Scientist: The target is SdhE, an FAD assembly factor from Hyphomicrobiales. The site is a mostly helical surface with a few adjoining loop residues, and the binder is a nanobody.

The target sequence is: MSHGTTRSSEGMDVRHKKILMRAWHRGVKEMDLMLGRFVDNELDNLTDDELDQLEMLMDQHDRDLMQWFTNELPVPEAFDCPMFHRIKHYHKNFESGLL

The starting nanobody is: EVQLVESGGGVVQPGGSLRLSCAASGFTLSSYVTYWYRQAAGIERELIASIANDGDFYYVKSVKGRFTISRDNSENTMYLQMNSLRAEDTGLYYCAKLRLEGDDDDDYVPPAFDYWGQGTLVTVSS

Here is the predicted structure of the unmutated complex.
């Protein structure tokens, strides 16, 4: 599997460029793949509310996010939102998926 | 080719029930995560439920306990059973599936496109 974005940022608005950058530059390979692959494939399909939720989730620490995505700990109510589950379920679609 | 066709919408009184169907063709429904979205007038589309291939479910808080997502693999059809309907449930209901391309190590992959049905209208009015 490739690591790093597979999409061009040419012509992308500033908010989307920042999201793409943050998703792929977490500094932990597993989180780069978890957020980055989702964003590469779904960024254009997200509503403004979904973008807000994604940015909120990206503000959280990677260790916490991984513990929630892997069910090691239950996701806190504050972060139990549609976007969290959309990301989690996205990675269940692939035989070689992260989850 | 991949198609999703929603049906089962209609007009119902508050407290009533409807069962929506999403008939899938061109792919095996149970091999993918599939989603129900709804869109009320003047509001962005919202995810309300999803079902994963491993049986995991998600429901948004406003429908949890009232709506049940399910699928019939022999009919390649996903369902949304909606009970205790409220006026705020009024909207156009879509089923959706992700495109499963992009697990490629060697090439640039353009942004994924979701597959969407045409939608089925649910109106809850007193």
């Amino acid at each position: 599997m490739s690591h790093g974005t597979t999409r061009s940022s040419e012509g992308m608005d500033v908010r989307h460029k920042k999201i793409l950058m943050r998703a792929w530059h977490r500094g932990v390979k597993e989180m780069d793949l978890m957020l980055g692959r989702f964003v590469d494939n779904e960024l254009d399909n997200l509503t403004d509310d979904e973008l807000d939720q994604l940015e909120m989730l990206m503000d959280q620490h990677d260790r916490d996010l991984m513990q929630w995505f892997t069910n090691e700990l239950p996701v806190p109510e504050a972060f139990d939102c549609p976007m969290f589950h959309r990301i989690k379920h996205y990675h269940k679609n692939f035989e070689s998926g992260l989850l | 080719e991949v198609q999703l066709v929603e049906s089962g919408g209609g007009v119902v009184q508050p407290g009533g029930s409807l069962r929506l169907s999403c008939a899938a063709s061109g792919f095996t429904l149970s091999s993918y995560v599939t989603y129900w979205y709804r869109q009320a007038a003047g509001i962005e589309r919202e995810l309300i439920a999803s079902i994963a291939n491993d049986g995991d479910f998600y429901y948004v808080k406003s429908v949890k306990g009232r709506f049940t997502i399910s699928r019939d693999n022999s009919e390649n059809t996903m369902y949304l059973q909606m009970n205790s309907l409220r006026a705020e449930d009024t909207g156009l209901y879509y089923c959706a599936k992700l495109r499963l391309e992009g697990d490629d190590d060697d090439d640039y992959v353009p942004p994924a496109f979701d597959y969407w049905g045409q939608g089925t209208l649910v109106t809850v009015s007193s």

Numbering runs sequentially along each chain and follows no antibody scheme. How are the mutants judged?

Colleague: All structures and outcomes are computed predictions, with nothing measured at the bench. Each mutant is compared with the template, meaning the best design so far.

Scientist: Take D56H+V109K. The binder's Asp56, in CDR2, hydrogen-bonds to target His89 and forms a salt bridge with target Lys92. Val109, in CDR3, has no consistent partner. What happens?

Colleague: The mutant comes out far behind in the prediction, with no reliable placement on the target. Losing the negative charge beside Lys92 is a plausible cause, though the two substitutions aren't separated.

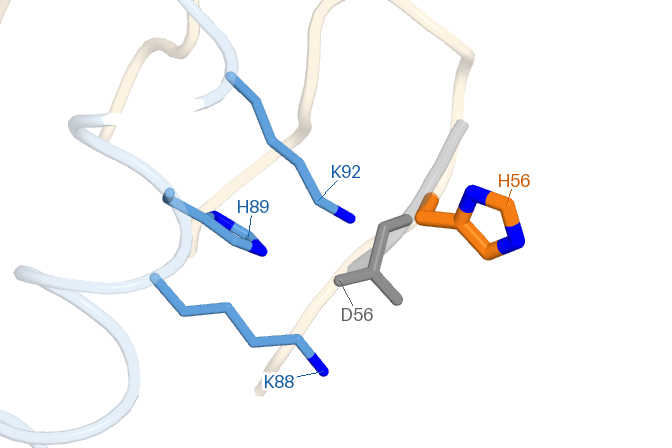
D56H overlaid on the template's pose near target Lys88, His89 and Lys92, with the old side chain gray, the new one orange and target residues blue. The close-ups each come from a single predicted structure, whose polar contacts are dashed; only those that persist from model to model count as bonds in the text.

Scientist: What about L98G+E101L, in CDR3? Leu98 rests against target Tyr90, while Glu101 makes no lasting contact.

Colleague: The modelled interface deteriorates sharply, and the pose becomes uncertain. Glycine has no side chain to cover the tyrosine ring, which may matter more than the change at 101.

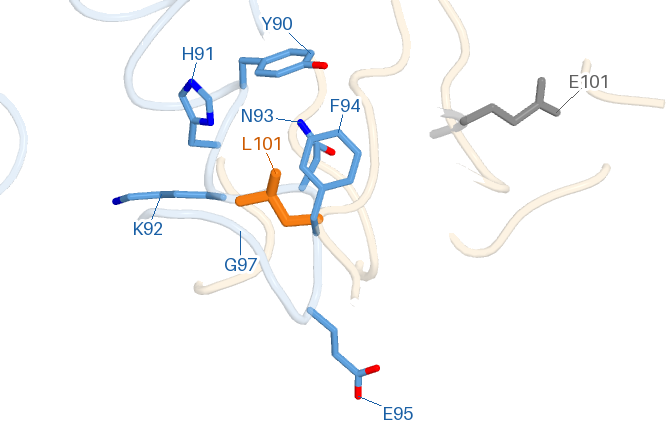
E101L on the template's pose, with target residues including Asn93, Phe94 and Glu95.

Scientist: In Y32L+A52S, CDR1's Tyr32 only grazes target Asn93, and CDR2's Ala52 just reaches target His89 and Lys92. How does that fare?

Colleague: It is far inferior by the score, and no dependable pose emerges. Such light contacts don't explain so large a drop.

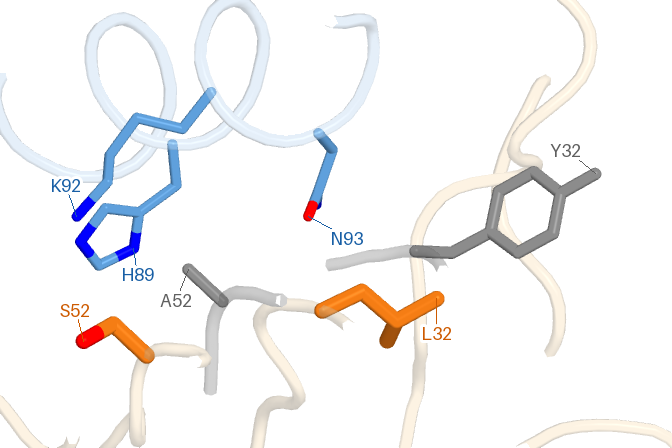
Y32L+A52S with target His89, Lys92 and Asn93.

Scientist: And D105E+D114Y, in CDR3? Asp105 has no regular partner. Asp114 hydrogen-bonds to target Asn45 and lies near target Glu42.

Colleague: That comes out ahead in the prediction, and both substitutions enter the template. Tyr114 gives up the Asn45 bond but lies against Glu42 and hydrogen-bonds to it. Glu105 brushes target Ser96, and the backbone of binder Ala112 gains a hydrogen bond to target Asn41. Replacing repulsion between two acids with a neutral hydrogen-bond donor probably helps, but neither substitution is tested alone.

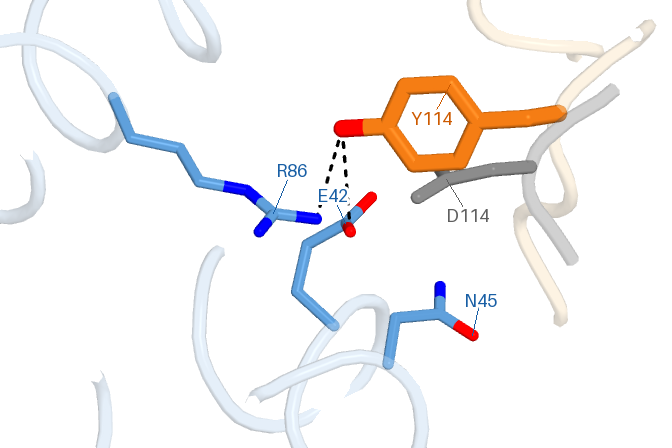
D114Y with target Glu42, Asn45 and Arg86.

Scientist: What does V33I do? Val33, in CDR1, nestles against target His89, Lys92 and Asn93.

Colleague: It falls far behind in the prediction, leaving no trustworthy pose. Isoleucine is also hydrophobic and beta-branched, and only one carbon larger, so I infer that this spot has very little spare room.

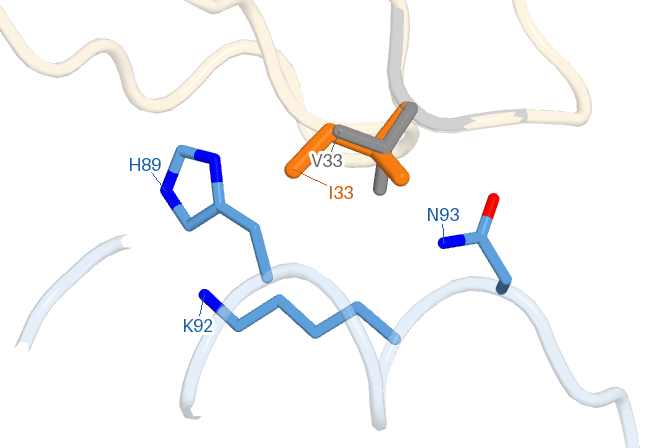
V33I placed on the template's pose beside target His89, Lys92 and Asn93.

Scientist: Consider D56K alone. Binder Asp56 still bonds to target His89 and pairs with target Lys92.

Colleague: By the score it is greatly inferior, and the nanobody has no settled position. This time the loss belongs to position 56 alone. Lysine would put a positive charge beside Lys92, and it cannot accept a hydrogen bond as the carboxylate can.

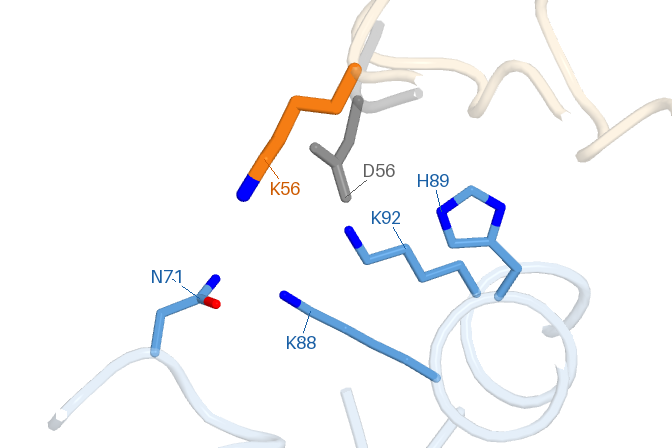
D56K on the template's pose, with target Asn71, Lys88, His89 and Lys92.

Scientist: How about Y58L+D106T? Tyr58, in CDR2, lies across target Cys81, Pro82 and His85. Asp106, in CDR3, has no stable contact.

Colleague: The modelled interface deteriorates badly, and its new contacts can't be read with confidence. A flat aromatic ring often suits proline and histidine neighbours, and leucine may cover them poorly, though D106T could contribute.

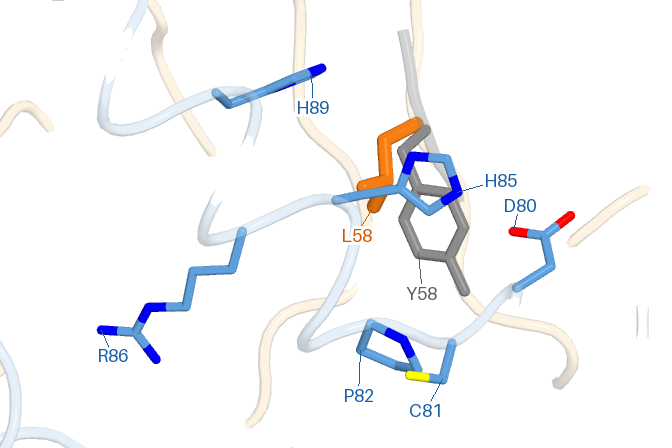
Y58L overlaid on the template's pose, with target residues including Cys81, Pro82 and His85.

Scientist: Y32R+D56R introduces two arginines. Binder Tyr32 skims target Asn93, and binder Asp56 holds target His89 and Lys92. What is the result?

Colleague: This mutant comes out a long way behind in the prediction, without a credible pose. Arginine at 56 would reverse the charge facing Lys92, as lysine does. The share due to Y32R is unknown.

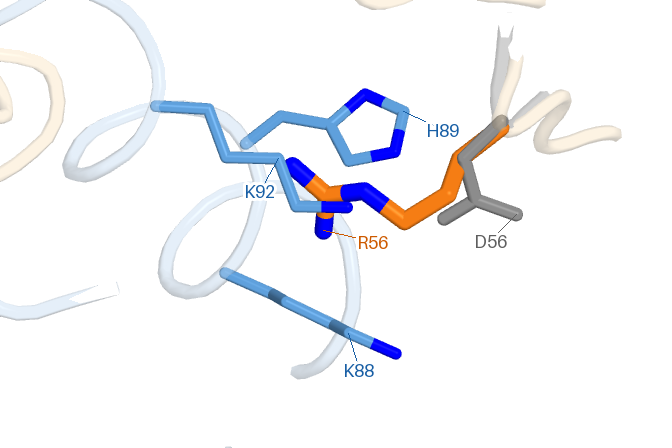
D56R on the template's pose near target Lys88, His89 and Lys92.

Scientist: And S50Q+D56Y? In CDR2, Ser50 and Asp56 both hydrogen-bond to target His89, and Asp56 also has its salt bridge to target Lys92.

Colleague: It is much inferior by the score, and its placement is unresolved. Both short polar groups become bulkier, which could spoil the geometry around His89. Tyrosine is neutral, so the feature shared by all these replacements of Asp56 is the loss of a compact acid.

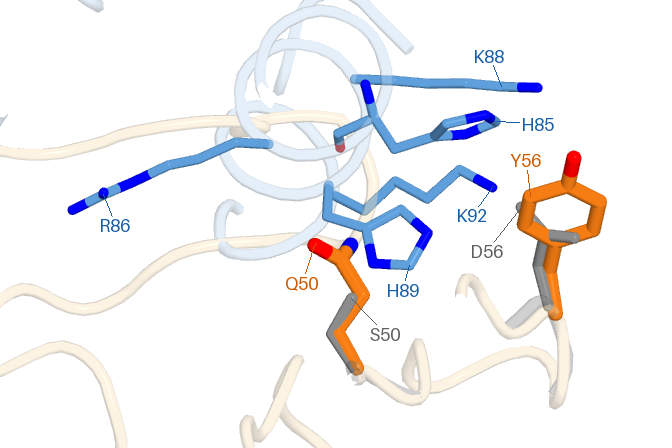
S50Q+D56Y on the template's pose, with target residues including His85, His89 and Lys92.

Scientist: What of S50R+L100R? Binder Ser50 bonds to target His89, and Leu100, in CDR3, leans on target Phe94.

Colleague: The modelled interface deteriorates severely, with no clear docking position. Arginine may be too long for the serine's place, and it is probably a poorer partner than leucine for the nonpolar ring of Phe94. Either could be responsible.

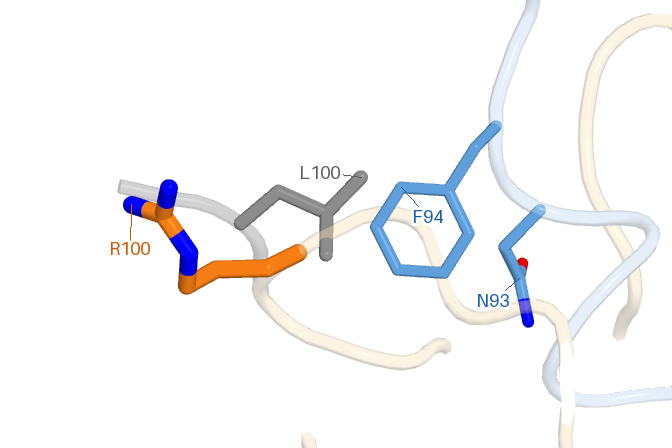
L100R set on the template's pose beside target Asn93 and Phe94.

Scientist: Then V33L+S50T. Binder Val33 contacts target His89, Lys92 and Asn93, and binder Ser50 bonds to that same histidine.

Colleague: The pair comes out far behind in the prediction and yields no firm pose. Each substitution keeps the chemical class but adds a carbon. That fits the crowding suggested by V33I, although it doesn't tell us whether threonine alone is tolerated.

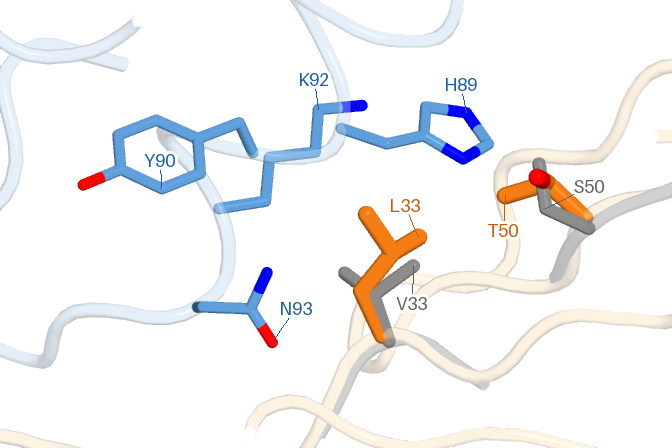
V33L+S50T on the template's pose, with target His89, Tyr90, Lys92 and Asn93.

Scientist: What happens with A112G? Ala112, in CDR3, sits against target Asn41 and hydrogen-bonds to it through its backbone.

Colleague: The modelled interface improves, so Gly112 joins the template. Its backbone now bonds to the backbone of Asn41, with further hydrogen bonds to that residue and to target Asn45. Meanwhile, binder Tyr108 loses its contact with target Arg37. Removing the methyl group probably lets the loop approach the helix more closely, or bend in a way that alanine disfavors.

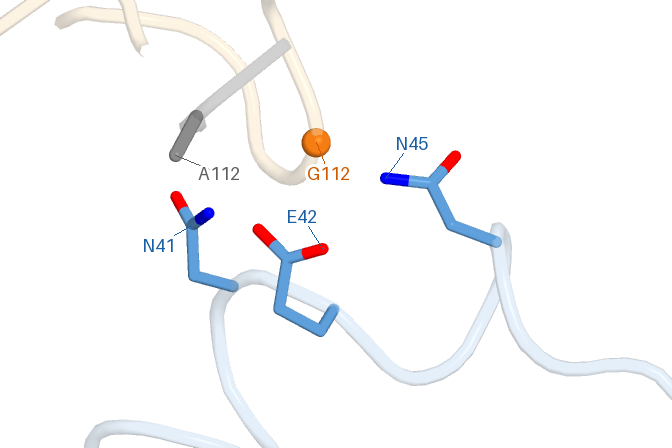
A112G with target Asn41, Glu42 and Asn45.

Scientist: How does Y58L+G112Q compare? Binder Tyr58 covers target Pro82 and His85, and binder Gly112 has those backbone bonds to Asn41 and Asn45.

Colleague: It is far inferior by the score, and the pose is too uncertain to interpret. Both mutants containing Y58L do poorly, which hints that the ring matters, but glutamine at 112 could also push the loop off the helix.

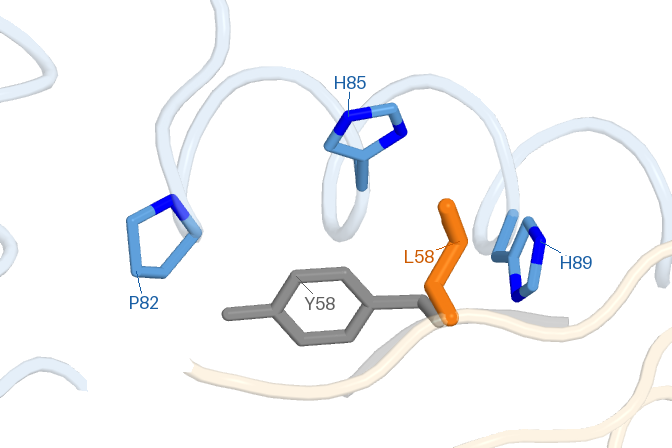
Y58L on the template's pose near target Pro82, His85 and His89.

Scientist: And V33Q+G112Q? Binder Val33 fits against target His89, Lys92 and Asn93, with a backbone hydrogen bond to Asn93. Binder Gly112 bonds to target Asn41 and Asn45.

Colleague: Here the modelled interface deteriorates greatly, and no convincing pose remains. Glutamine adds bulk at two positions that seem to prefer small residues, although the effects can't be separated.

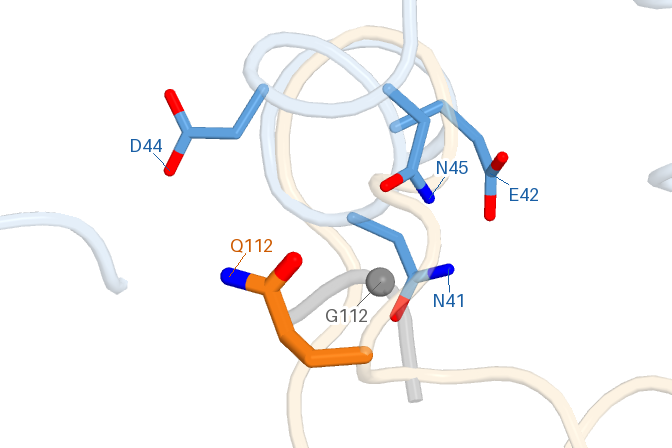
G112Q overlaid on the template's pose, with target Asn41, Glu42, Asp44 and Asn45.

Scientist: Take A52N+L98Q. In this template, binder Ala52 rests on target His89, and binder Leu98 meets target Tyr90 and Asn93.

Colleague: The prediction puts it far behind, with no reliable arrangement of the two chains. Both substitutions bring amides into contacts made by nonpolar side chains. Burying them without hydrogen-bond partners may be costly, and asparagine may also crowd His89.

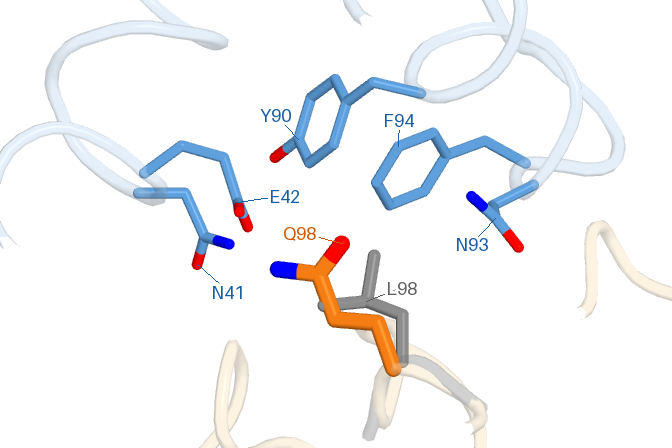
L98Q on the template's pose, with target residues including Tyr90, Asn93 and Phe94.

Scientist: What about I51E+F57I? Ile51 and Phe57, in CDR2, each make only glancing contact with target His89.

Colleague: That mutant is superior by the score and becomes the template. Glu51 and Ile57 still only graze His89, so the contacts don't account for the gain.

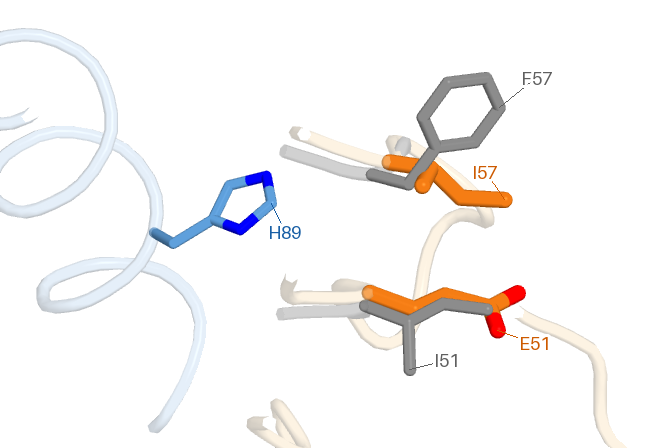
I51E+F57I with target His89.

Scientist: Which design is best overall?

Colleague: That one, carrying I51E+F57I+D105E+A112G+D114Y. It comes out far ahead of the start in the prediction, although confidence in its modelled interface is only moderate.

Its sequence is: EVQLVESGGGVVQPGGSLRLSCAASGFTLSSYVTYWYRQAAGIERELIASEANDGDIYYVKSVKGRFTISRDNSENTMYLQMNSLRAEDTGLYYCAKLRLEGDDEDDYVPPGFYYWGQGTLVTVSS

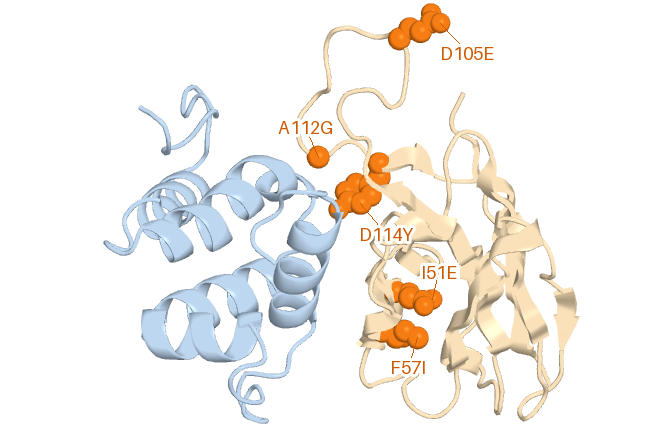
The final complex, with the target pale blue, the binder pale orange and side chains that differ from the start as orange spheres.

Scientist: So what does this target want from a binder?

Colleague: The predictions favor a close fit around target His89, Lys92 and Asn93. On the binder, the clearest preferences are valine at 33 and aspartate at 56, since single substitutions at either are very costly. In the final model, binder Asp54 also pairs with Lys92 and binder Tyr35 bonds to Asn93, though neither is varied. Small residues, Ser50 and Ala52, appear to suit the space beside His89.

Around that center, the predictions favor an aromatic Tyr58 over target Pro82 and His85, with nonpolar Leu98 and Leu100 against target Tyr90 and Phe94. The evidence for these, as for 50 and 52, comes from paired substitutions. Along the target's other contacting helix, they favor glycine at 112, whose backbone reaches Asn41 and Asn45, and probably a neutral donor such as Tyr114 opposite Glu42.

By these predictions, avoid extra bulk at binder positions 33, 50, 52 and 112, stripping away the nonpolar contacts, and placing like charges against target Lys92 or Glu42.